# Editing a minibinder against a DUF4367 protein

How does a small protein grip a surface that is largely comfortable in water? The site on this target, a DUF4367 domain-containing protein from Methanobrevibacter smithii, consists mostly of strands and loops, with hydrophobic side chains scattered among serines, threonines and acidic residues. A binder has to bury nonpolar surface while compensating any polar groups that it strips of water.

Every structure and binding outcome here comes from computational prediction, and none from experiment.

Target sequence: MINGYEQDYESIINEDSTNLYGDPIHSYTVSFNGEDGSVTISIMTRYSEPFTQEDALDAGSNNQYMTSTVENIGGKTGKLVEDRSLGHSEYSFWYVEDGVEIVIDSDSVDKIEYVISNAN

Starting sequence of the 86-residue minibinder: MKREDLVKLVVETAAKVLSKFYDEDEIKINVYETKDYYIIVVELKKALPPAKFAFFKRHMFRPDIEIILYDEEDPIIVIEIPKEEQ

Computed backbone of the complex, before any changes:
Amino acid sequence: MINGYEQDYESIINEDSTNLYGDPIHSYTVSFNGEDGSVTISIMTRYSEPFTQEDALDAGSNNQYMTSTVENIGGKTGKLVEDRSLGHSEYSFWYVEDGVEIVIDSDSVDKIEYVISNAN
Amino acid sequence: MKREDLVKLVVETAAKVLSKFYDEDEIKINVYETKDYYIIVVELKKALPPAKFAFFKRHMFRPDIEIILYDEEDPIIVIEIPKEEQ
Repeated sequence: MINGYEQDYESIINEDSTNLYGDPIHSYTVSFNGEDGSVTISIMTRYSEPFTQEDALDAGSNNQYMTSTVENIGGKTGKLVEDRSLGHSEYSFWYVEDGVEIVIDSDSVDKIEYVISNAN
Repeated sequence: MKREDLVKLVVETAAKVLSKFYDEDEIKINVYETKDYYIIVVELKKALPPAKFAFFKRHMFRPDIEIILYDEEDPIIVIEIPKEEQ
């Protein structure tokens, strides 16, 4: 599926749950392992109403440990969240396509861009 | 929502989400209070792989809370909730 990465089939989570806002959400979450680390992809469908771009752009905060900015990565406009709380950067990139919210977690923005470009 | 009610909601949601992967005796949740924060400490008795932590974070997402994983042999999740709304 993604060249240079192997899907971790034991990592797959395919579950319904309810978030802090009370939204009923179906989540598909999976990790891909590569030579220089892993990438985790979350694909979320909200049963009550589709996710909107505004939902994705509300991701993250701006404080001493976290920076969030609107970015275009791999042709997708979304919210890039950098979390520095553990002394190094962990990134999540949040975007919406066709009412589905997608989050890609990685230690590198370059890996996020690679995943978006190669998952087509 | 009052901060104390938010703390209760976070604890309840964390327990509900984690119960999908852990038995009741594998989850220990305690709440601590500092001058400026409520601190929720979740101790787990077995590993929390990246996909499970991602799933947890997606259900616990809220702009004004901070979620930190100490990825030890027995993992510890720390959730910080400021007493002052921002």

In the starting model, the binder's first helix touches target L20, and its second helix lies across the target's strands. The following loop reaches target W94, and the binder's third strand meets target L86. Each mutant is built from the parent sequence, meaning the best design so far, and is compared with it.

## 1. A51V + P63A

Predicted affinity for the target after A51V + P63A is essentially unchanged. In the second helix, binder V51 keeps alanine's contact with target S11 and also reaches I13, T29 and V30. In the loop, binder A63 retains the hydrogen bond to target S61, which uses the binder's backbone and so need not depend on proline. The added packing brings no evident benefit, and neither edit is kept.

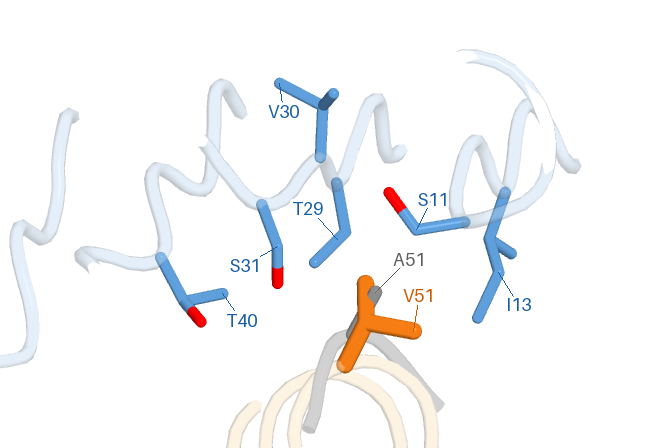
A51V is shown near target S11, I13, T29 and V30, with the old side chain gray, the new one orange and target residues blue. Dashes in these pictures mark polar contacts in a single prediction; the description keeps to bonds found in a majority of the models.

## 2. A54D + H59Q

Per the model, binding after A54D + H59Q falls far below that of the parent sequence. The mutant cannot be placed reliably on the target, so only the old contacts offer clues. Binder A54 sits close to target D105, where an aspartate could suffer charge repulsion. Binder H59 rests against target S17 and N19, a fit that glutamine may not reproduce. Either second-helix edit could be responsible, and both are dropped.

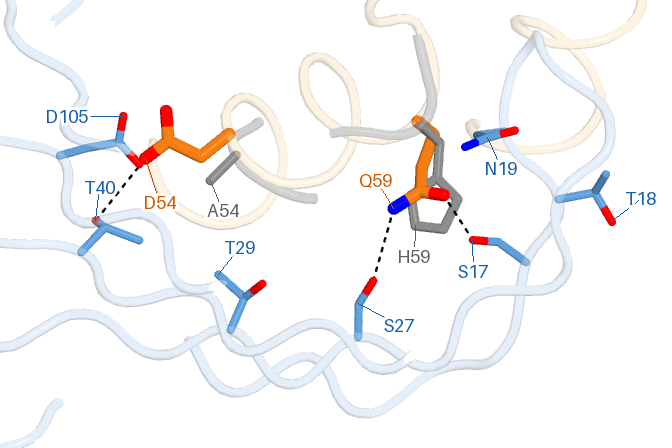
H59Q and A54D are shown with target residues including S17, N19, T40 and D105.

## 3. V10F + A54Q

Set against the parent sequence, V10F + A54Q shows inferior predicted binding. In the first helix, binder F10 touches target L20 as valine does. Binder Q54 presses against target T40 and D105, which alanine only grazes. Crowding or the cost of burying an amide may contribute, but the contacts show no clear cause, and the pair is discarded.

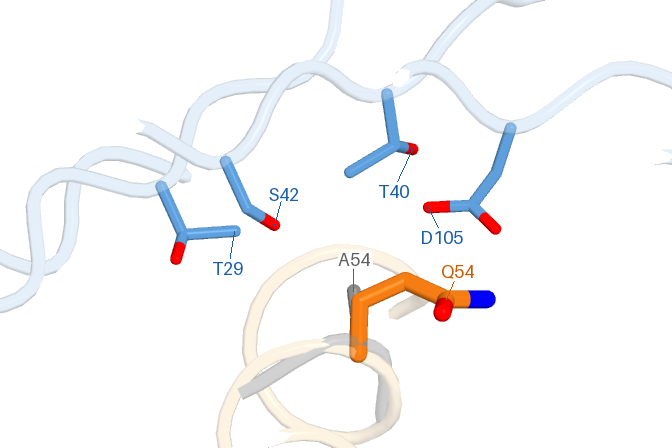
A54Q is shown beside target T29, T40, S42 and D105.

## 4. F61L + I68P

F61L + I68P is probably indistinguishable from the parent sequence in modelled binding. The smaller binder L61 keeps target W94 but loses A59. In the third strand, binder P68 trades packing against target L86 for a backbone hydrogen bond to S85, and binder E66 no longer sits near the like-charged target D83. Gains and losses may cancel, and the parent sequence stays.

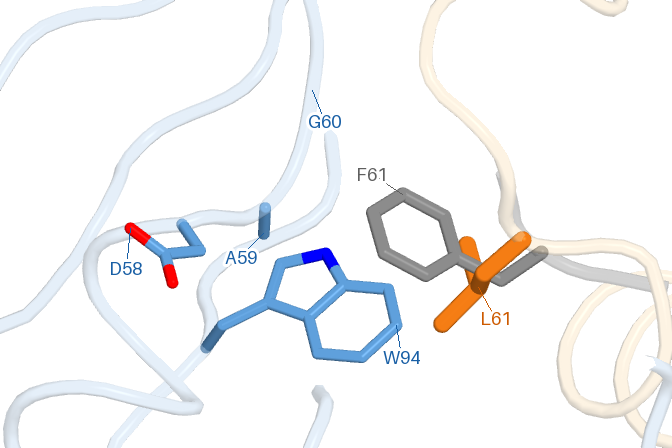
F61L is shown with target D58, A59, G60 and W94.

## 5. F55L + R62Y

Built from the parent sequence, F55L + R62Y is predicted to be much the weaker binder. No dependable complex emerges. Binder F55 normally lies against target I13, E15 and S27, and leucine may cover that strand surface less well than a flat ring. Binder R62 only brushes target L20 and Y21, but a tyrosine there could also be disruptive. Neither edit goes forward.

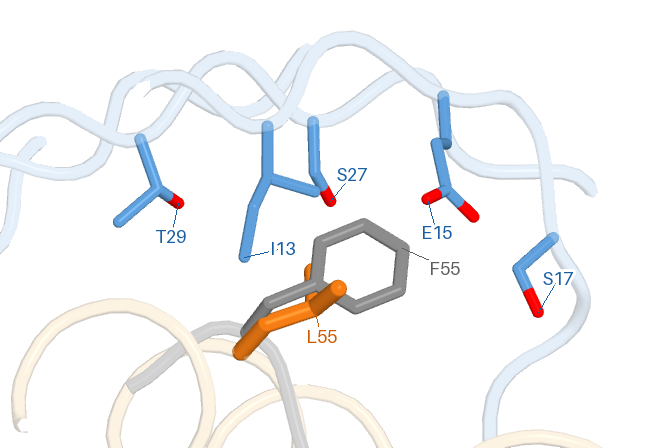
F55L is shown with target residues including I13, E15 and S27.

## 6. A51L + F55Y + F61M

Computed affinity after A51L + F55Y + F61M is greatly reduced. The binder's placement becomes uncertain. These edits enlarge the side chain facing target S11, add a hydroxyl to the ring on target I13, and remove the ring beside target W94. With so much of the binding face altered together, blame cannot be assigned, and the parent sequence remains.

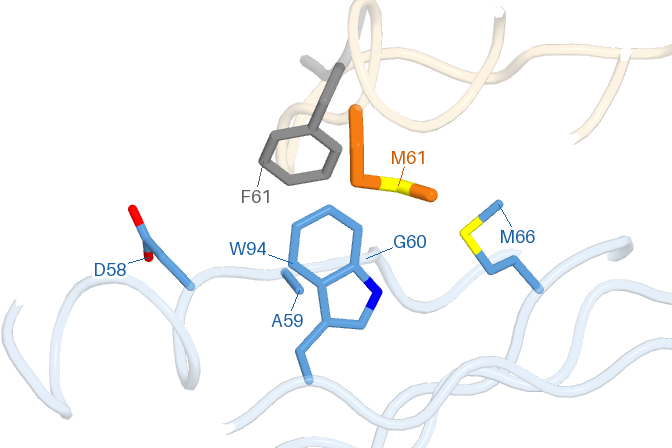
F61M is shown near target A59, M66 and W94.

## 7. L9E + A51P

In the model, L9E + A51P moves binding downward from the parent sequence. Binder L9 makes a hydrophobic contact with target L20 that the charged E9 hardly maintains. Binder P51 still meets target S11, though proline restricts the helix backbone. Elsewhere, binder H59 gains a hydrogen bond to target S17, while binder I68 leaves target L86. Lost packing on the target's leucines plausibly outweighs the gains, and the edits are dropped.

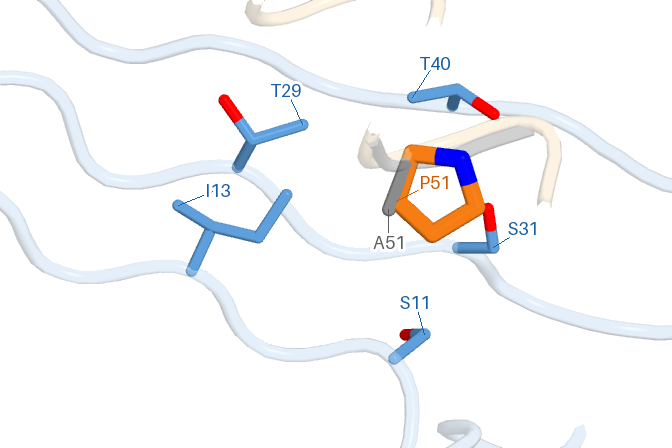
A51P is shown near target S11, I13 and T29.

## 8. F61W + R62H

Compared with the parent sequence, F61W + R62H has superior predicted binding. Binder W61 keeps phenylalanine's contacts with target A59 and W94, extends to Y21 and D58, and makes a backbone hydrogen bond to Y21. Binder H62 settles against target L20 and Y21, which arginine scarcely reaches. The new rings appear to fill out the loop's contact surface, although their separate contributions are unknown. Both edits enter the parent sequence.

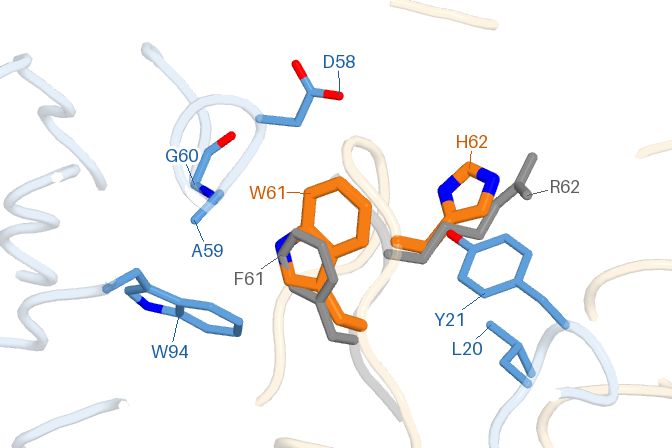
F61W and R62H are shown with target L20, Y21, D58, A59 and W94.

## 9. L9G + F55R

L9G + F55R is expected to bind far more loosely than the new parent sequence. The prediction settles on no trustworthy arrangement. Glycine removes the binder side chain that touches target L20 and tends to destabilize helices. Arginine at binder position 55 might seem suited to target E15, but it gives up the ring lying on target I13. Either loss could matter, and neither edit is retained.

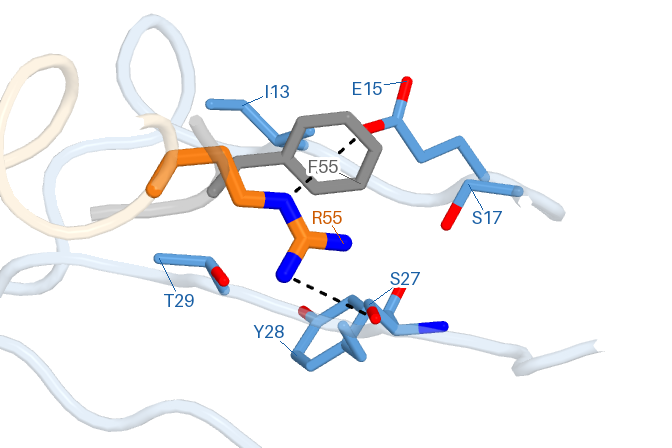
F55R is shown among target I13, E15, S17 and S27.

## 10. P50I + F55L + I67A

The P50I + F55L + I67A mutant is modelled as a far weaker binder than its parent sequence. Its position on the target is unresolved. Binder P50 only skims target S31, S38 and T40, as binder I67 does target D83. F55L has now appeared in two severe losses, which makes it the leading suspect without isolating it. All three edits are discarded.

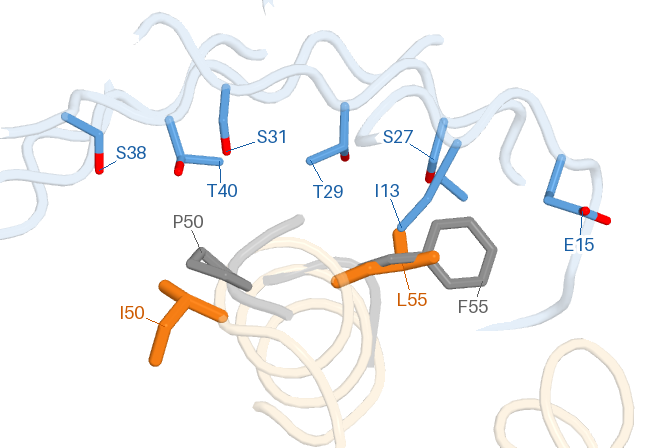
F55L and P50I are shown with target I13, E15, S27, S31, S38 and T40.

## 11. P50R + E80R

Predicted affinity after P50R + E80R is reduced. Binder R50 gains a hydrogen bond to target S38, while binder R80, in the fourth strand, loses glutamate's faint contact with target Y65. Binder R58 also comes away from target S42. A surface hydrogen bond competes with water and may be worth too little to offset these changes. The parent sequence is retained.

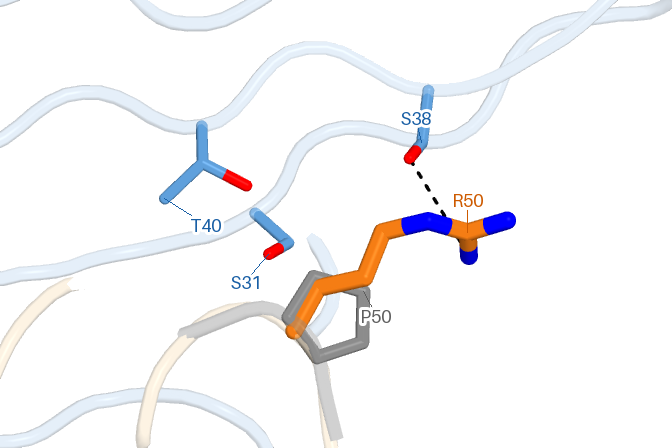
P50R is shown beside target S31, S38 and T40.

## 12. W61Y + E66F

Per the model, W61Y + E66F moves binding neither clearly up nor down. Binder Y61 keeps the backbone hydrogen bond to target Y21 and exchanges tryptophan's broad packing for contact with target G60, including a hydrogen bond to its backbone. Binder F66 still touches target Y65 and removes a negative charge near target D83. That relief might balance the lost packing. Neither edit is adopted.

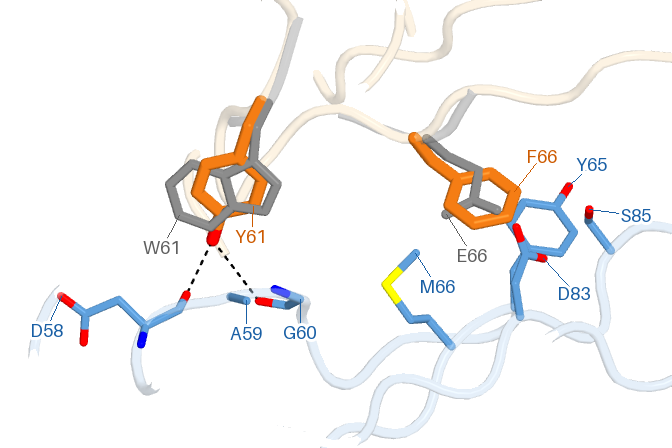
W61Y and E66F are shown with target A59, G60, Y65 and D83.

## 13. T13W + A54F

Against the parent sequence, the computed binding of T13W + A54F is far inferior. Binder W13 extends threonine's contact with target L20 to T18 and N19, and binder F54 reaches target M44, W94 and their neighbours. However, the whole binder shifts, pulling its V10 off target L20, its K20 off target D16 and its A51 off target S11. The large rings seem to gain contacts at the expense of the overall fit, and both are dropped.

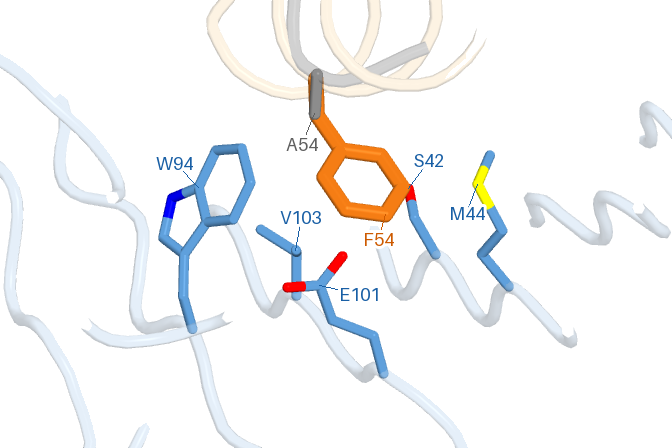
A54F is shown near target M44, W94, E101 and V103, with the old binder laid onto the new pose.

## 14. T13V + A51M + Y70F

T13V + A51M + Y70F is predicted to be much looser on the target than the parent sequence. Binder V13 still touches target L20, and binder M51 reaches beyond target S11 to I13 and T29. Binder F70 moves from target L86 to Y65. Binder I68 also leaves target L86, and binder P63 loses its hydrogen bond to target S61. These changes do not clearly explain so large a drop. The parent sequence stands.

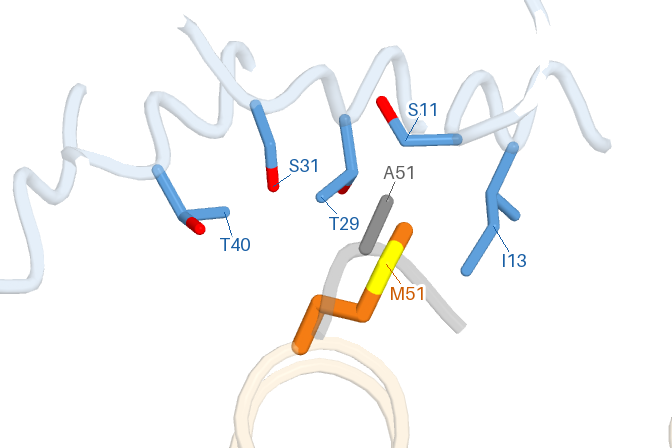
A51M is shown with target S11, I13 and T29.

## 15. R58H + L69R

Built from the parent sequence, R58H + L69R is the stronger binder in the prediction. Binder H58 replaces arginine's salt bridge to target D105 with hydrogen bonds to S42 and D105, while staying against M44, W94 and V103. A compact ring with polar nitrogens plausibly suits this mixed patch, and binder K57 takes over the salt bridge. Binder R69, like the leucine before it, only grazes target L86. The contacts point toward R58H, but the edits are not tested separately, and both are carried forward.

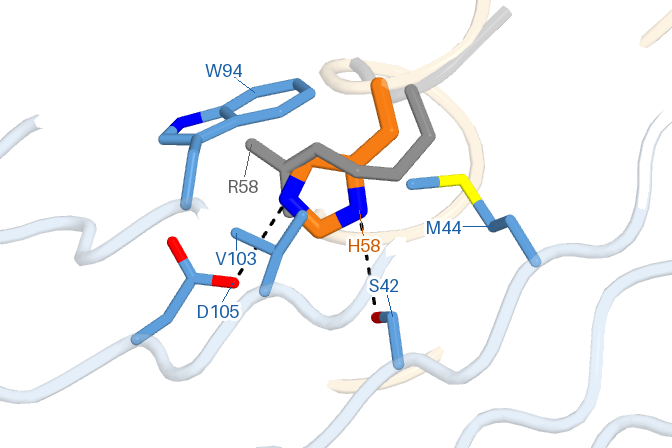
R58H is shown among target S42, M44, W94, V103 and D105.

## 16. T13S + I67S

Expected affinity after T13S + I67S is about the same. Without threonine's methyl group, binder S13 hardly reaches target L20, and binder S67 loses the backbone hydrogen bond to target S85. Binder W61 and H62 also give up contacts, but binder K20 gains a salt bridge to target E15 and binder Y37 a hydrogen bond to target Q64. These gains may compensate. The parent sequence is kept.

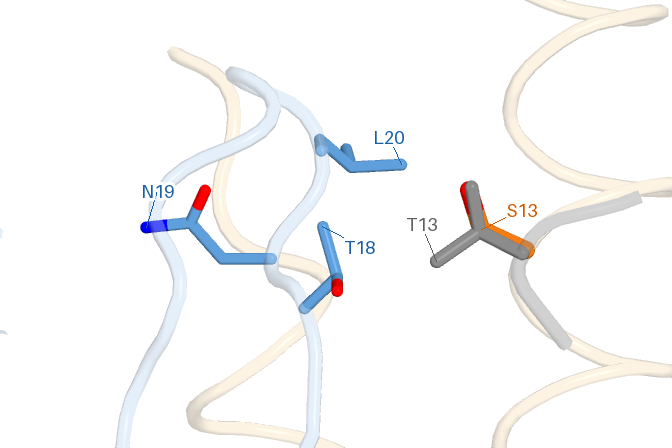
T13S is shown beside target T18, N19 and L20.

## 17. K20L + P50K + I67V

Modelled binding after K20L + P50K + I67V moves upward relative to the parent sequence. At binder position 20, leucine gives up lysine's contacts with target D16 and S17 and lies against E15, whose side chain has nonpolar carbons as well as a charge. Binder K50, like proline, remains at the fringe near target T40. Binder V67 trades a backbone hydrogen bond to target S85 for packing against Y65 and S85.

Binder R69 now rests on target L86 and binder Y37 bonds to target Q64, although binder K57 loses its salt bridge. Closer seating of the third strand may explain the gain, but no single edit can claim it. All three join the parent sequence.

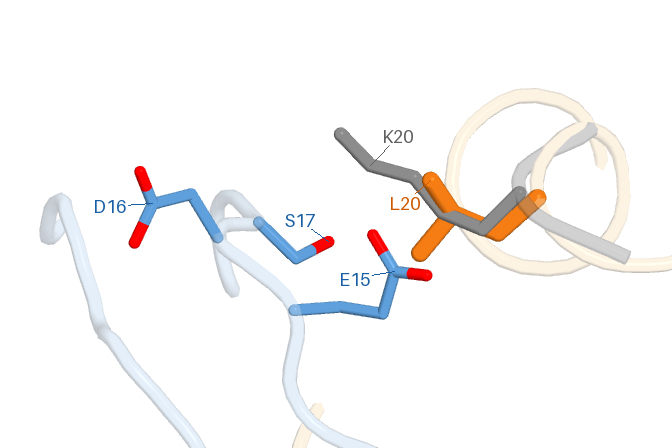
Binder edit K20L is shown with target E15, D16 and S17.

## 18. F55Y + R69L

Set against the parent sequence, F55Y + R69L has far inferior predicted binding. Binder Y55 keeps the contacts with target I13, E15 and S27 and adds a hydrogen bond to the E15 backbone. Binder L69 barely retains arginine's contact with target L86, and binder E66 and Y37 lose their hold on target N63 through Y65. Dehydrating the new hydroxyl may cost more than its bond returns, or the loosening around the third strand may dominate. Neither edit is kept.

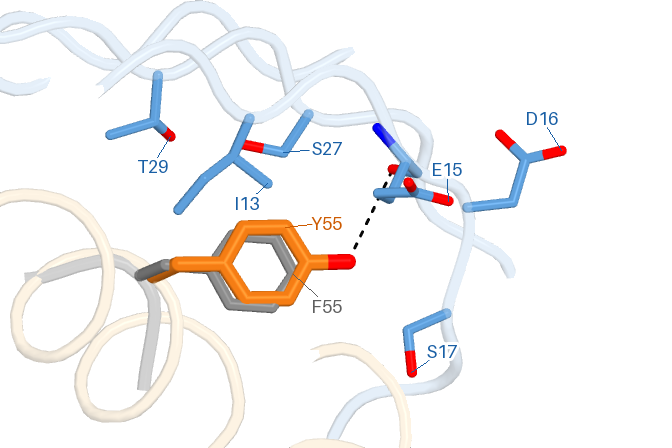
F55Y is shown with target I13, E15, D16 and S27.

## The best design

Mutant 17 is the best overall, carrying K20L + P50K + R58H + F61W + R62H + I67V + L69R. Its predicted binding is far better than that of the starting design, and its interface is modelled with confidence.

Final sequence: MKREDLVKLVVETAAKVLSLFYDEDEIKINVYETKDYYIIVVELKKALPKAKFAFFKHHMWHPDIEVIRYDEEDPIIVIEIPKEEQ

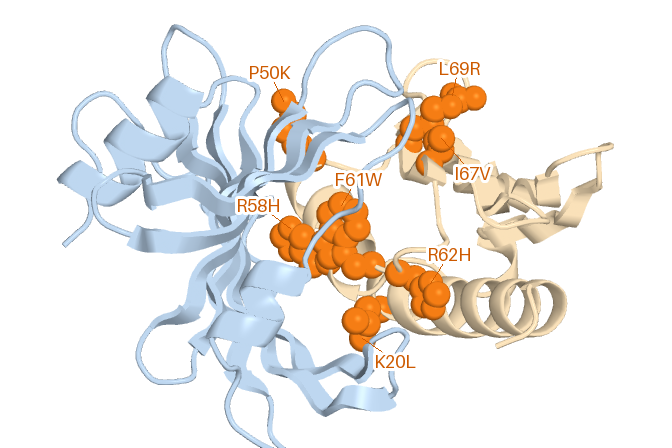
The final complex is shown with the target pale blue, the binder pale orange and side chains that differ from the start as orange spheres.

## What this target wants from a binder

The predictions favor a second helix with phenylalanine at binder position 55, against target I13, E15 and S27, and histidine at 58, bonding to target S42 and D105 beside M44, W94 and V103. Binder H59 adds a backbone hydrogen bond to target L20. In the binder's loop, they favor tryptophan at 61 together with histidine at 62, both engaging target Y21, though tyrosine at 61 is tolerated alongside E66F.

On the flanks, the favored design surrounds target L20 with the modest side chains of binder L9, V10 and T13, and sets a leucine against target E15. Binder E66, V67 and R69 lie along the target loops bearing Y65, S85 and L86.

The predictions argue against replacing binder F55, even with tyrosine, against enlarging binder A54, and against making binder L9 acidic or removing its side chain. Every such mutant fares worse, though each also carries other edits, so these remain inferences. More broadly, they favor side chains that fit the existing arrangement, since added contacts alone often fail to improve predicted binding.